Designing an antibody Fv against a TonB family protein from Massilia

How does a binder grip a surface crowded with positive charge? This site on a TonB family protein from Massilia spans strands and loops where arginines and lysines lie among hydrophobic side chains and a few acidic ones. Their charged tips need water or polar partners, while their long stems and nonpolar neighbors offer surface to bury. The structures here are computed, so read every effect on binding as a prediction rather than a measurement.

Target sequence: MRHFLSTACLLMLAQPAPAQDAIPARIRASVVAGSCPAPQWPGTGMRIESLDTFKIALVIAPDGRVLKARVEQSGGGRPWDEAVIKALSACRFLPGRRGGKPVQDIIKMQYVWTLD

Starting Fv: VH: QVQLVQSGAEVKKPGASVKVSCKASGYTFYDYAISWVRQAPGQGIEWMGWILEIYDMQNYAQKVQGRVTMTTDRSTSTAYMDLRSLRSDDTAVYYCARILDPFDFVKDPDALKSVWGQGTTVTVSS VL: DVVMTQSPLSLPVTLGQPASISCRSSQSLVDIQGISYLNWFQQRPGQSPRRLIYKASNRDSGVPDRFSGSGSGTDFTLKISRVEAEDVGFYYCMQDLGDPYTFGGGTKVEIK

Binder residues carry H: for the heavy chain or L: for the light chain, and target residues have no prefix. Numbering runs sequentially along each chain. Each variant is compared with the parent sequence, the best design up to that point.

At the start, CDR-H2 lies against the target's strands around R70 and I106. CDR-H3 reaches from I106 and K108 to the loop arginines R26, R28 and R98, and the light chain meets A25, R26 and R98.

What does H:Y55F/L:Y101Q do? This variant is expected to be a weaker binder. H:Y55 rests on V59, R70 and I106 and hydrogen-bonds to E72, a bond phenylalanine cannot make without a hydroxyl. The Fv docks differently, with H:F55 against R26, D105 and I106. L:Q101 lacks the tyrosine's hydrogen bond to R98 and only grazes R70. Either loss could unsettle the pose.

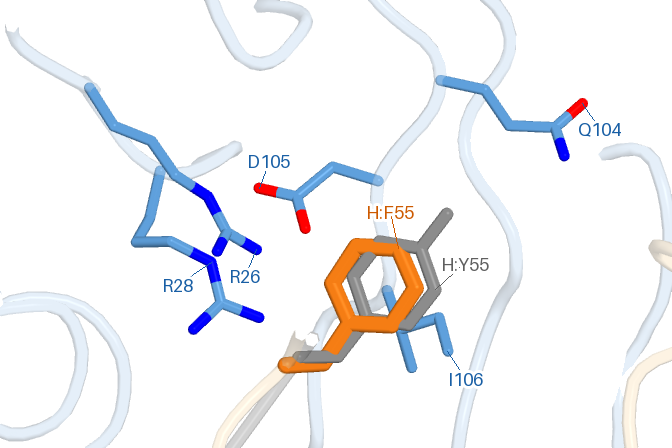
H:Y55F near R26, D105 and I106, with the old binder laid onto the new pose, the old side chain gray, the new one orange and target residues blue. Each close-up shows one of several predicted models, with close polar atoms joined by dashes; some don't hold up in repeat predictions, and the text doesn't count them.

How does H:Y55W/H:F105T/L:I32M fare? A weaker binder is expected, again in a different pose. H:W55 meets D105 and I106 but has no bond to E72. The small H:T105 lies by V59 and Q104, whereas the phenylalanine covers I106 and K108. L:M32 moves from the edge of P24 to E82, I85 and K86, and these new contacts apparently fail to compensate.

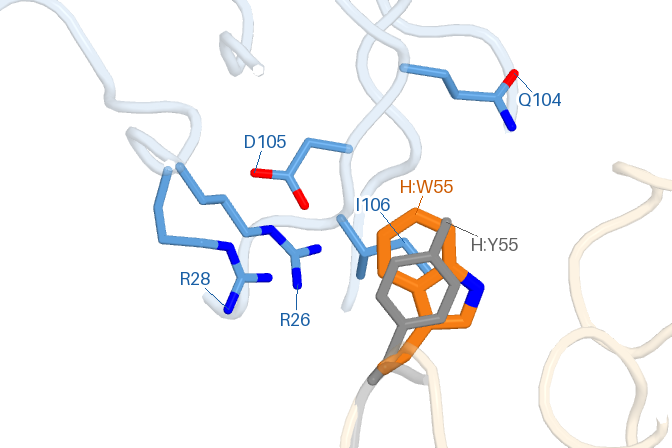
H:Y55W near R26, D105 and I106, with the old binder laid onto the new pose.

What follows from H:P102L/L:D31Q? The variant is expected to be a much weaker binder, and the model cannot place it reliably. In the parent sequence, the backbone of H:P102 hydrogen-bonds to R26 and R98, while L:D31 brushes A25 and R26. Replacing the rigid proline may loosen CDR-H3, and glutamine removes a negative charge near an arginine.

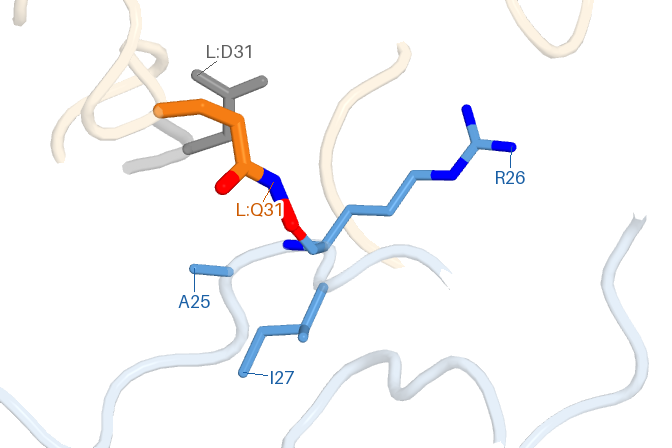
L:D31Q with target residues A25, R26 and I27.

What about H:Y55I/L:L29Y? It too is expected to be a much weaker binder, with no dependable pose. Isoleucine is hydrophobic but lacks the reach and hydroxyl that link H:Y55 to E72. L:L29 only skims A25, so the heavy-chain change is the likelier cause, though a bulky tyrosine could also disturb CDR-L1.

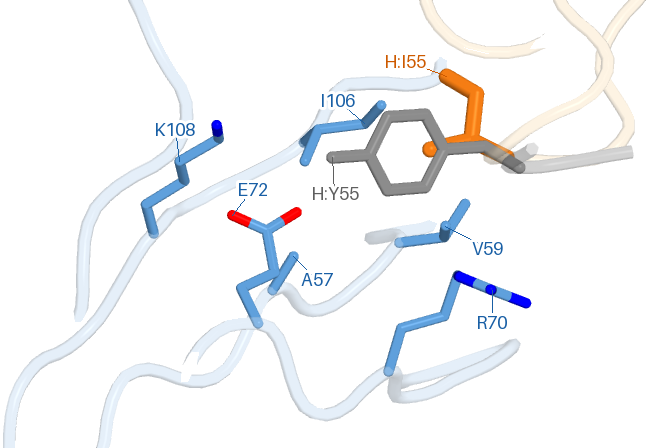
H:Y55I laid onto the earlier pose, near V59, R70, E72 and I106.

Where does H:I54L/H:Y55F/H:F105T lead? The expectation is a weaker binder, whose placement is uncertain. Leucine reshapes the side chain that leans on R70, phenylalanine drops the hydroxyl that meets E72, and threonine removes the ring over I106 and K108. Their separate effects cannot be told apart.

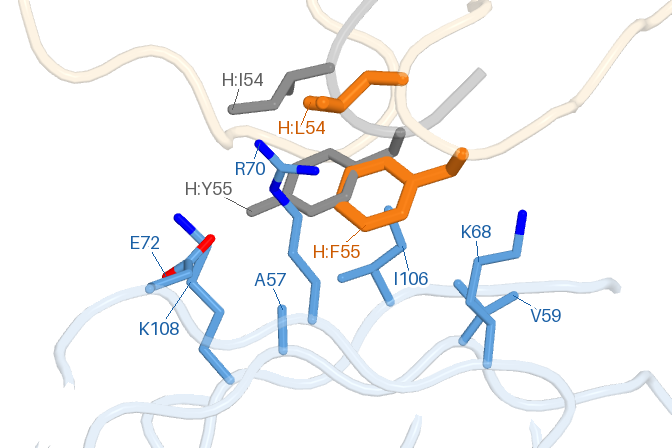
H:I54L and H:Y55F near R70, E72 and I106.

What comes of H:D56E/L:I32L/L:Y37L? This variant is expected to be a much stronger binder and becomes the parent sequence. H:D56 hardly reaches K68, but glutamate, one carbon longer, lies along that lysine and forms a salt bridge. L:L32 settles against P24, which isoleucine only brushes, and L:L37 keeps the tyrosine's contact with R26.

Nearby, L:V30 gains a backbone-to-backbone hydrogen bond with A25, L:D31 forms a salt bridge with R26, and H:M57 reaches V59, while H:P102 loses its bond to R26. The fit seems to improve in both chains, so no single change takes the credit.

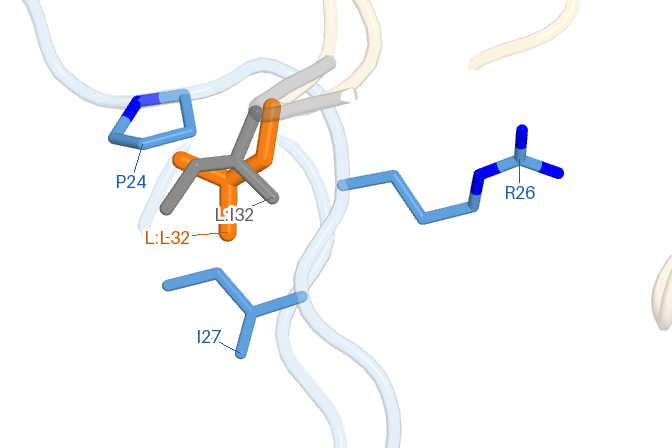
L:I32L with target residues P24, R26 and I27.

What is the effect of H:M57D/L:L97M? A much weaker binder is expected, in a different pose. H:M57 covers V59, Q104 and I106, a largely nonpolar patch that probably suits a carboxylate poorly. H:D57 finds a salt bridge with K108 but also sits near the like charge of E72. L:M97 gives up the leucine's contacts with A25 and R98, and its backbone bonds to R70 instead.

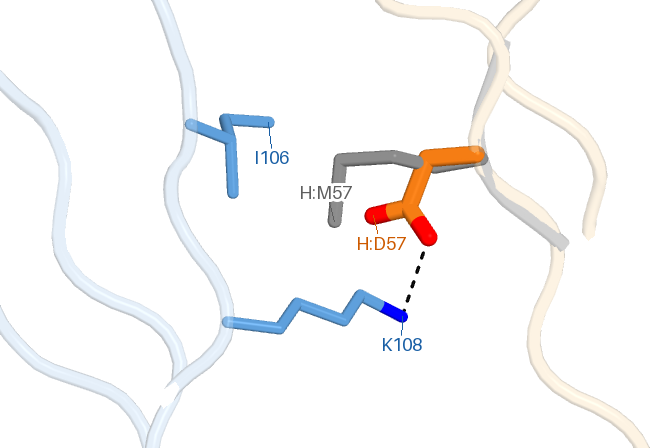
H:M57D near I106 and K108, with the old binder laid onto the new pose.

How does H:I54E/H:E56D/L:L37Y compare? It is expected to be a much weaker binder. H:E54 stays against R70 and adds a salt bridge and a backbone hydrogen bond to it. However, the shorter H:D56 touches K68 without a salt bridge, and although L:Y37 still meets R26, the bridge from L:D31 to that arginine disappears. A new ion pair does not guarantee a better design.

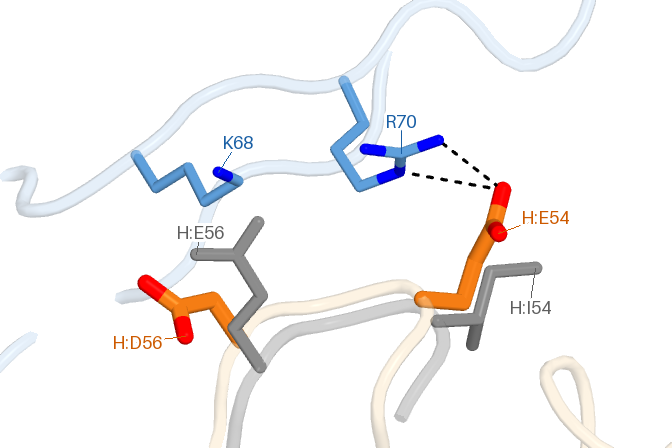
H:I54E and H:E56D with target residues K68 and R70.

What happens with H:P102F/H:F105Y? The variant is expected to be a much weaker binder, and no reliable complex emerges. Losing the proline may alter the backbone that bonds to R98, while tyrosine brings a hydroxyl to the ring lying on I106 and K108. Both changes fall in CDR-H3, and either could spoil its fit.

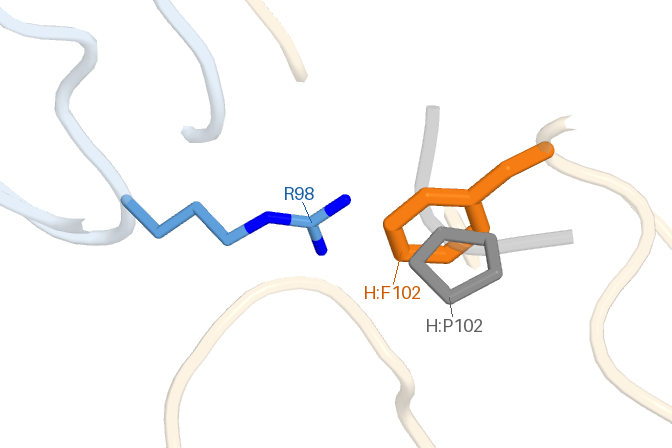
H:P102F laid onto the earlier pose, beside R98.

And H:E56D/L:L37Y/L:D96N? Here a weaker binder is expected. L:N96 preserves the backbone hydrogen bond to R98, but H:D56 and L:Y37 make only glancing contact with K68 and R26. The salt bridges from H:E56 and L:D31 are lost, although H:P102 and L:L97 regain contact with R26. Both variants that restore H:D56 and L:Y37 lose these bridges, which suggests that glutamate, leucine or both are worth keeping.

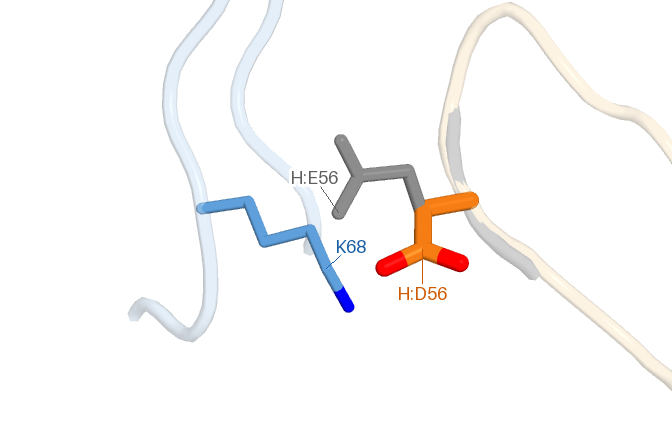
H:E56D with target residue K68.

What does L:D31S/L:L32D bring? This variant is expected to be a stronger binder and is the new parent sequence. L:S31 still touches R26, though without a salt bridge. L:D32 keeps the contact with P24, adds I27, pairs backbone to backbone with R26 and hydrogen-bonds to the backbone of R28. Fastening onto the loop's main chain plausibly outweighs the lost ion pair.

Elsewhere, H:Y55 gains a backbone hydrogen bond to K68. H:E56 and H:M57 lose their close packing with K68 and V59 respectively, and L:D96 lets go of R98.

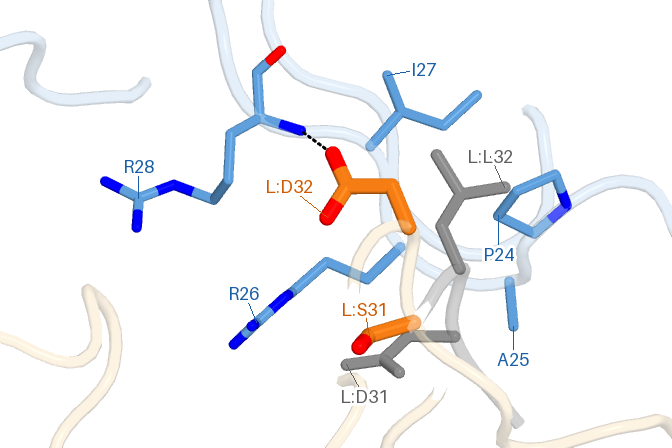
L:D31S and L:L32D with the target loop from P24 to R28.

How does H:Y55V/L:L37G/L:G98V turn out? It is expected to be a much weaker binder. H:V55 touches V59 and I106 but loses the tyrosine's contacts with K68, R70 and E72. Glycine leaves L:37 without a side chain to support R26, and the salt bridge from H:D104 to that arginine also goes. L:V98 adds contact with G99, apparently too little to offset these losses.

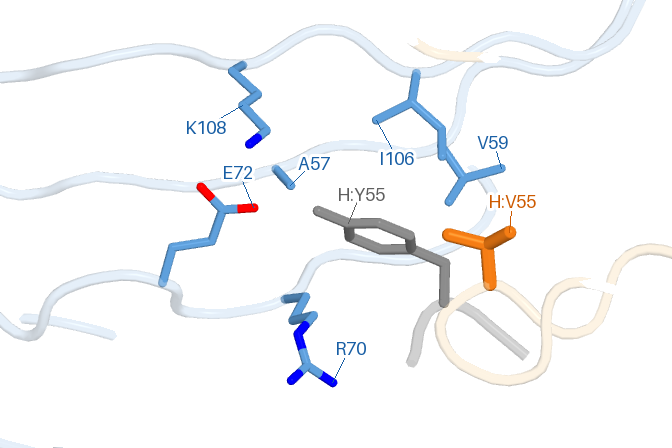
H:Y55V near V59, R70, E72 and I106.

What should we make of H:I54R/H:F105L/L:S28I? It is expected to be about as strong a binder as the parent sequence, which is retained. H:R54 trades contact with R70 for a salt bridge with E72. H:L105 holds I106 but not K108, and L:I28 merely grazes A22 and A25. CDR-H2 gains packing against V59 and K68 while losing backbone hydrogen bonds to K68, so gains and losses may cancel.

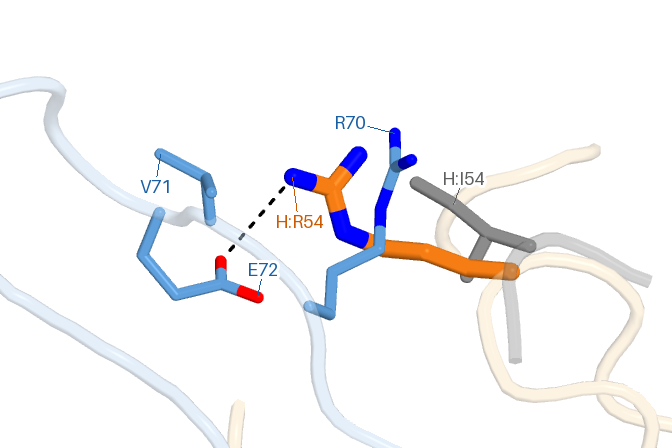
H:I54R with target residues R70, V71 and E72.

What results from H:I54P/H:Y55R/H:P102L? A much weaker binder is expected, and its pose is unresolved. Proline constrains the CDR-H2 backbone beside R70, and arginine replaces the tyrosine ring with a positive charge near K68 and R70. Leucine again removes the proline that bonds to R98. Any of these could be responsible.

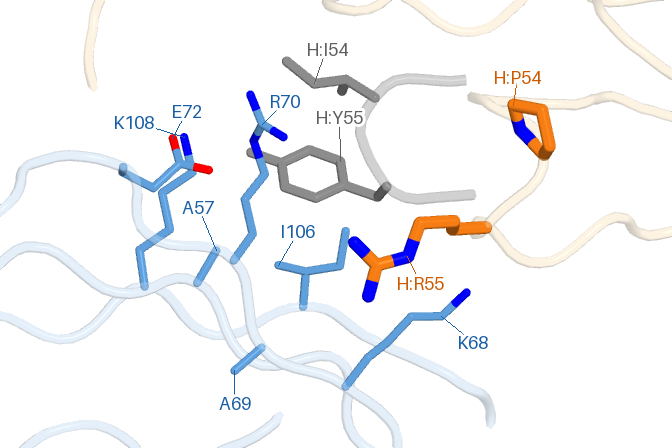
H:I54P and H:Y55R laid onto the earlier pose, near K68, R70 and E72.

Where does H:M57F/H:F103K/L:D99L leave the design? This variant is expected to be a much weaker binder, with no trustworthy docking arrangement. H:F103 lies against R28, D105 and I106, and lysine would lose that broad packing while bringing positive charge toward the arginines. A rigid ring may also fit Q104 and I106 less well than flexible H:M57. L:D99 has little direct contact, but leucine removes its negative charge near R98.

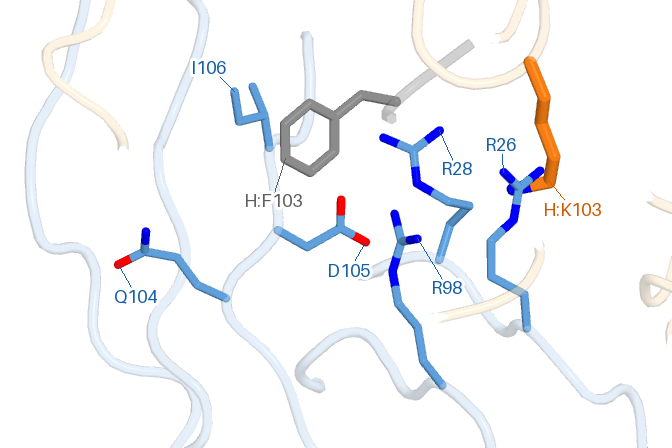
H:F103K laid onto the earlier pose, near R28, D105 and I106.

What is the outcome of H:I54V/H:F103Y/H:F105W? Conservative as the changes look, the variant is expected to be a much weaker binder. H:V54 still meets R70, and H:W105 still covers I106 and K108. H:Y103 keeps its backbone bond to R28 and its contacts with D105 and I106, but no longer packs against R28, and L:S31 slips off R26. These modest differences do not explain so large a drop.

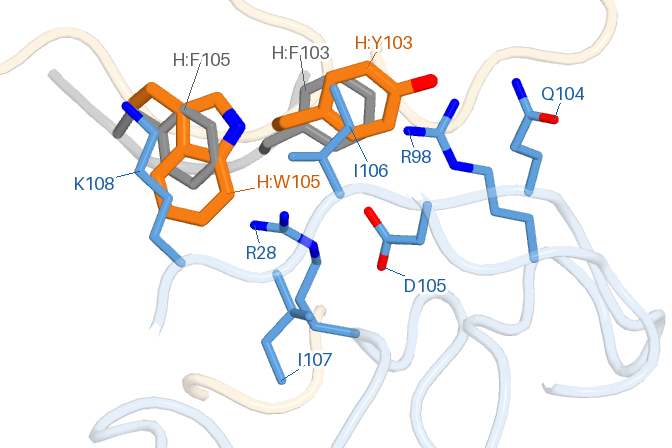
H:F103Y and H:F105W near R28, D105, I106 and K108.

How does L:L37S/L:G98Y perform? The expectation is a much weaker binder. Serine loses the leucine's contact with R26, while L:Y98 reaches A25. The heavy chain shifts too: H:Y55 and H:E56 lose their backbone bonds to K68, and H:P102 bonds to R26 in place of R98. A small side chain at L:37, a bulky replacement for the glycine, or both may disturb how the whole Fv sits.

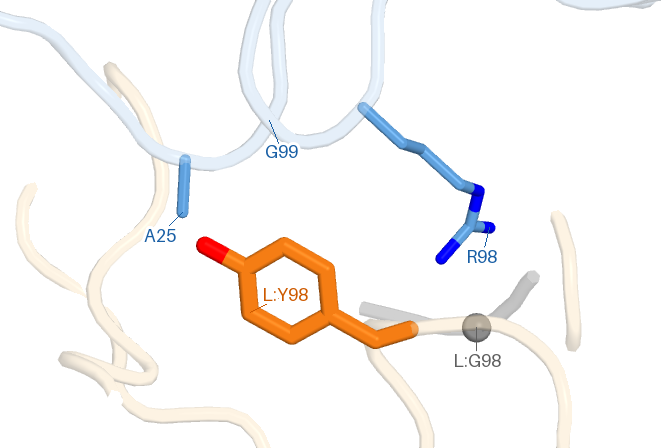
L:G98Y with target residues A25, R98 and G99.

The best design overall comes from the L:D31S/L:L32D variant and differs from the start by H:D56E/L:D31S/L:I32D/L:Y37L. It is expected to be a much stronger binder than the starting Fv, and its interface is modeled with confidence.

Final Fv: VH: QVQLVQSGAEVKKPGASVKVSCKASGYTFYDYAISWVRQAPGQGIEWMGWILEIYEMQNYAQKVQGRVTMTTDRSTSTAYMDLRSLRSDDTAVYYCARILDPFDFVKDPDALKSVWGQGTTVTVSS VL: DVVMTQSPLSLPVTLGQPASISCRSSQSLVSDQGISLLNWFQQRPGQSPRRLIYKASNRDSGVPDRFSGSGSGTDFTLKISRVEAEDVGFYYCMQDLGDPYTFGGGTKVEIK

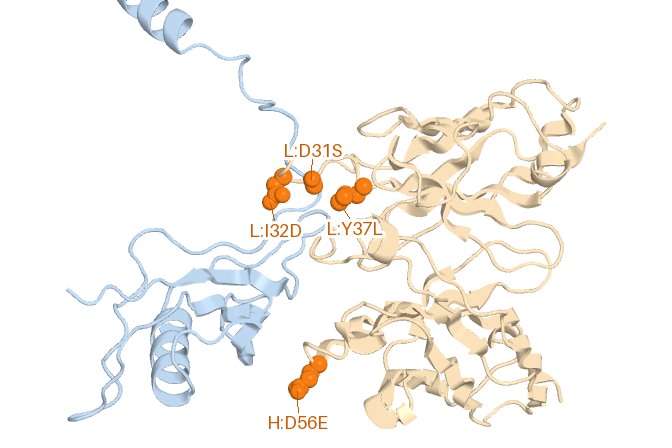
The whole final complex, with the target pale blue, the binder pale orange and side chains that differ from the start as orange spheres.

What does this target want from a binder? On the strands, the predictions favor tyrosine at H:55, covering R70 and I106 while hydrogen-bonding to E72, and a glutamate at H:56 long enough to pair with K68. They favor nonpolar cover around I106 from H:M57, H:F103 and H:F105. Isoleucine at H:54 suits R70, although arginine there is tolerated together with leucine at H:105.

On the loops, the predictions favor bonds to the target's backbone from L:V30 and L:D32, with a small serine between them. R26 is held by the charge of H:D104 and the nonpolar side chain of L:L37, while the backbones of H:P102 and L:L97 engage R98.

The predictions argue against replacing H:Y55 or H:P102, shortening H:E56, putting charge at H:57 or H:103, enlarging the CDR-H3 rings, or shrinking L:L37 while adding bulk at L:G98. Every variant combines changes, so these preferences are inferences. Even on so positive a site, the predictions favor an added acid only when the surrounding packing and hydrogen bonds largely survive.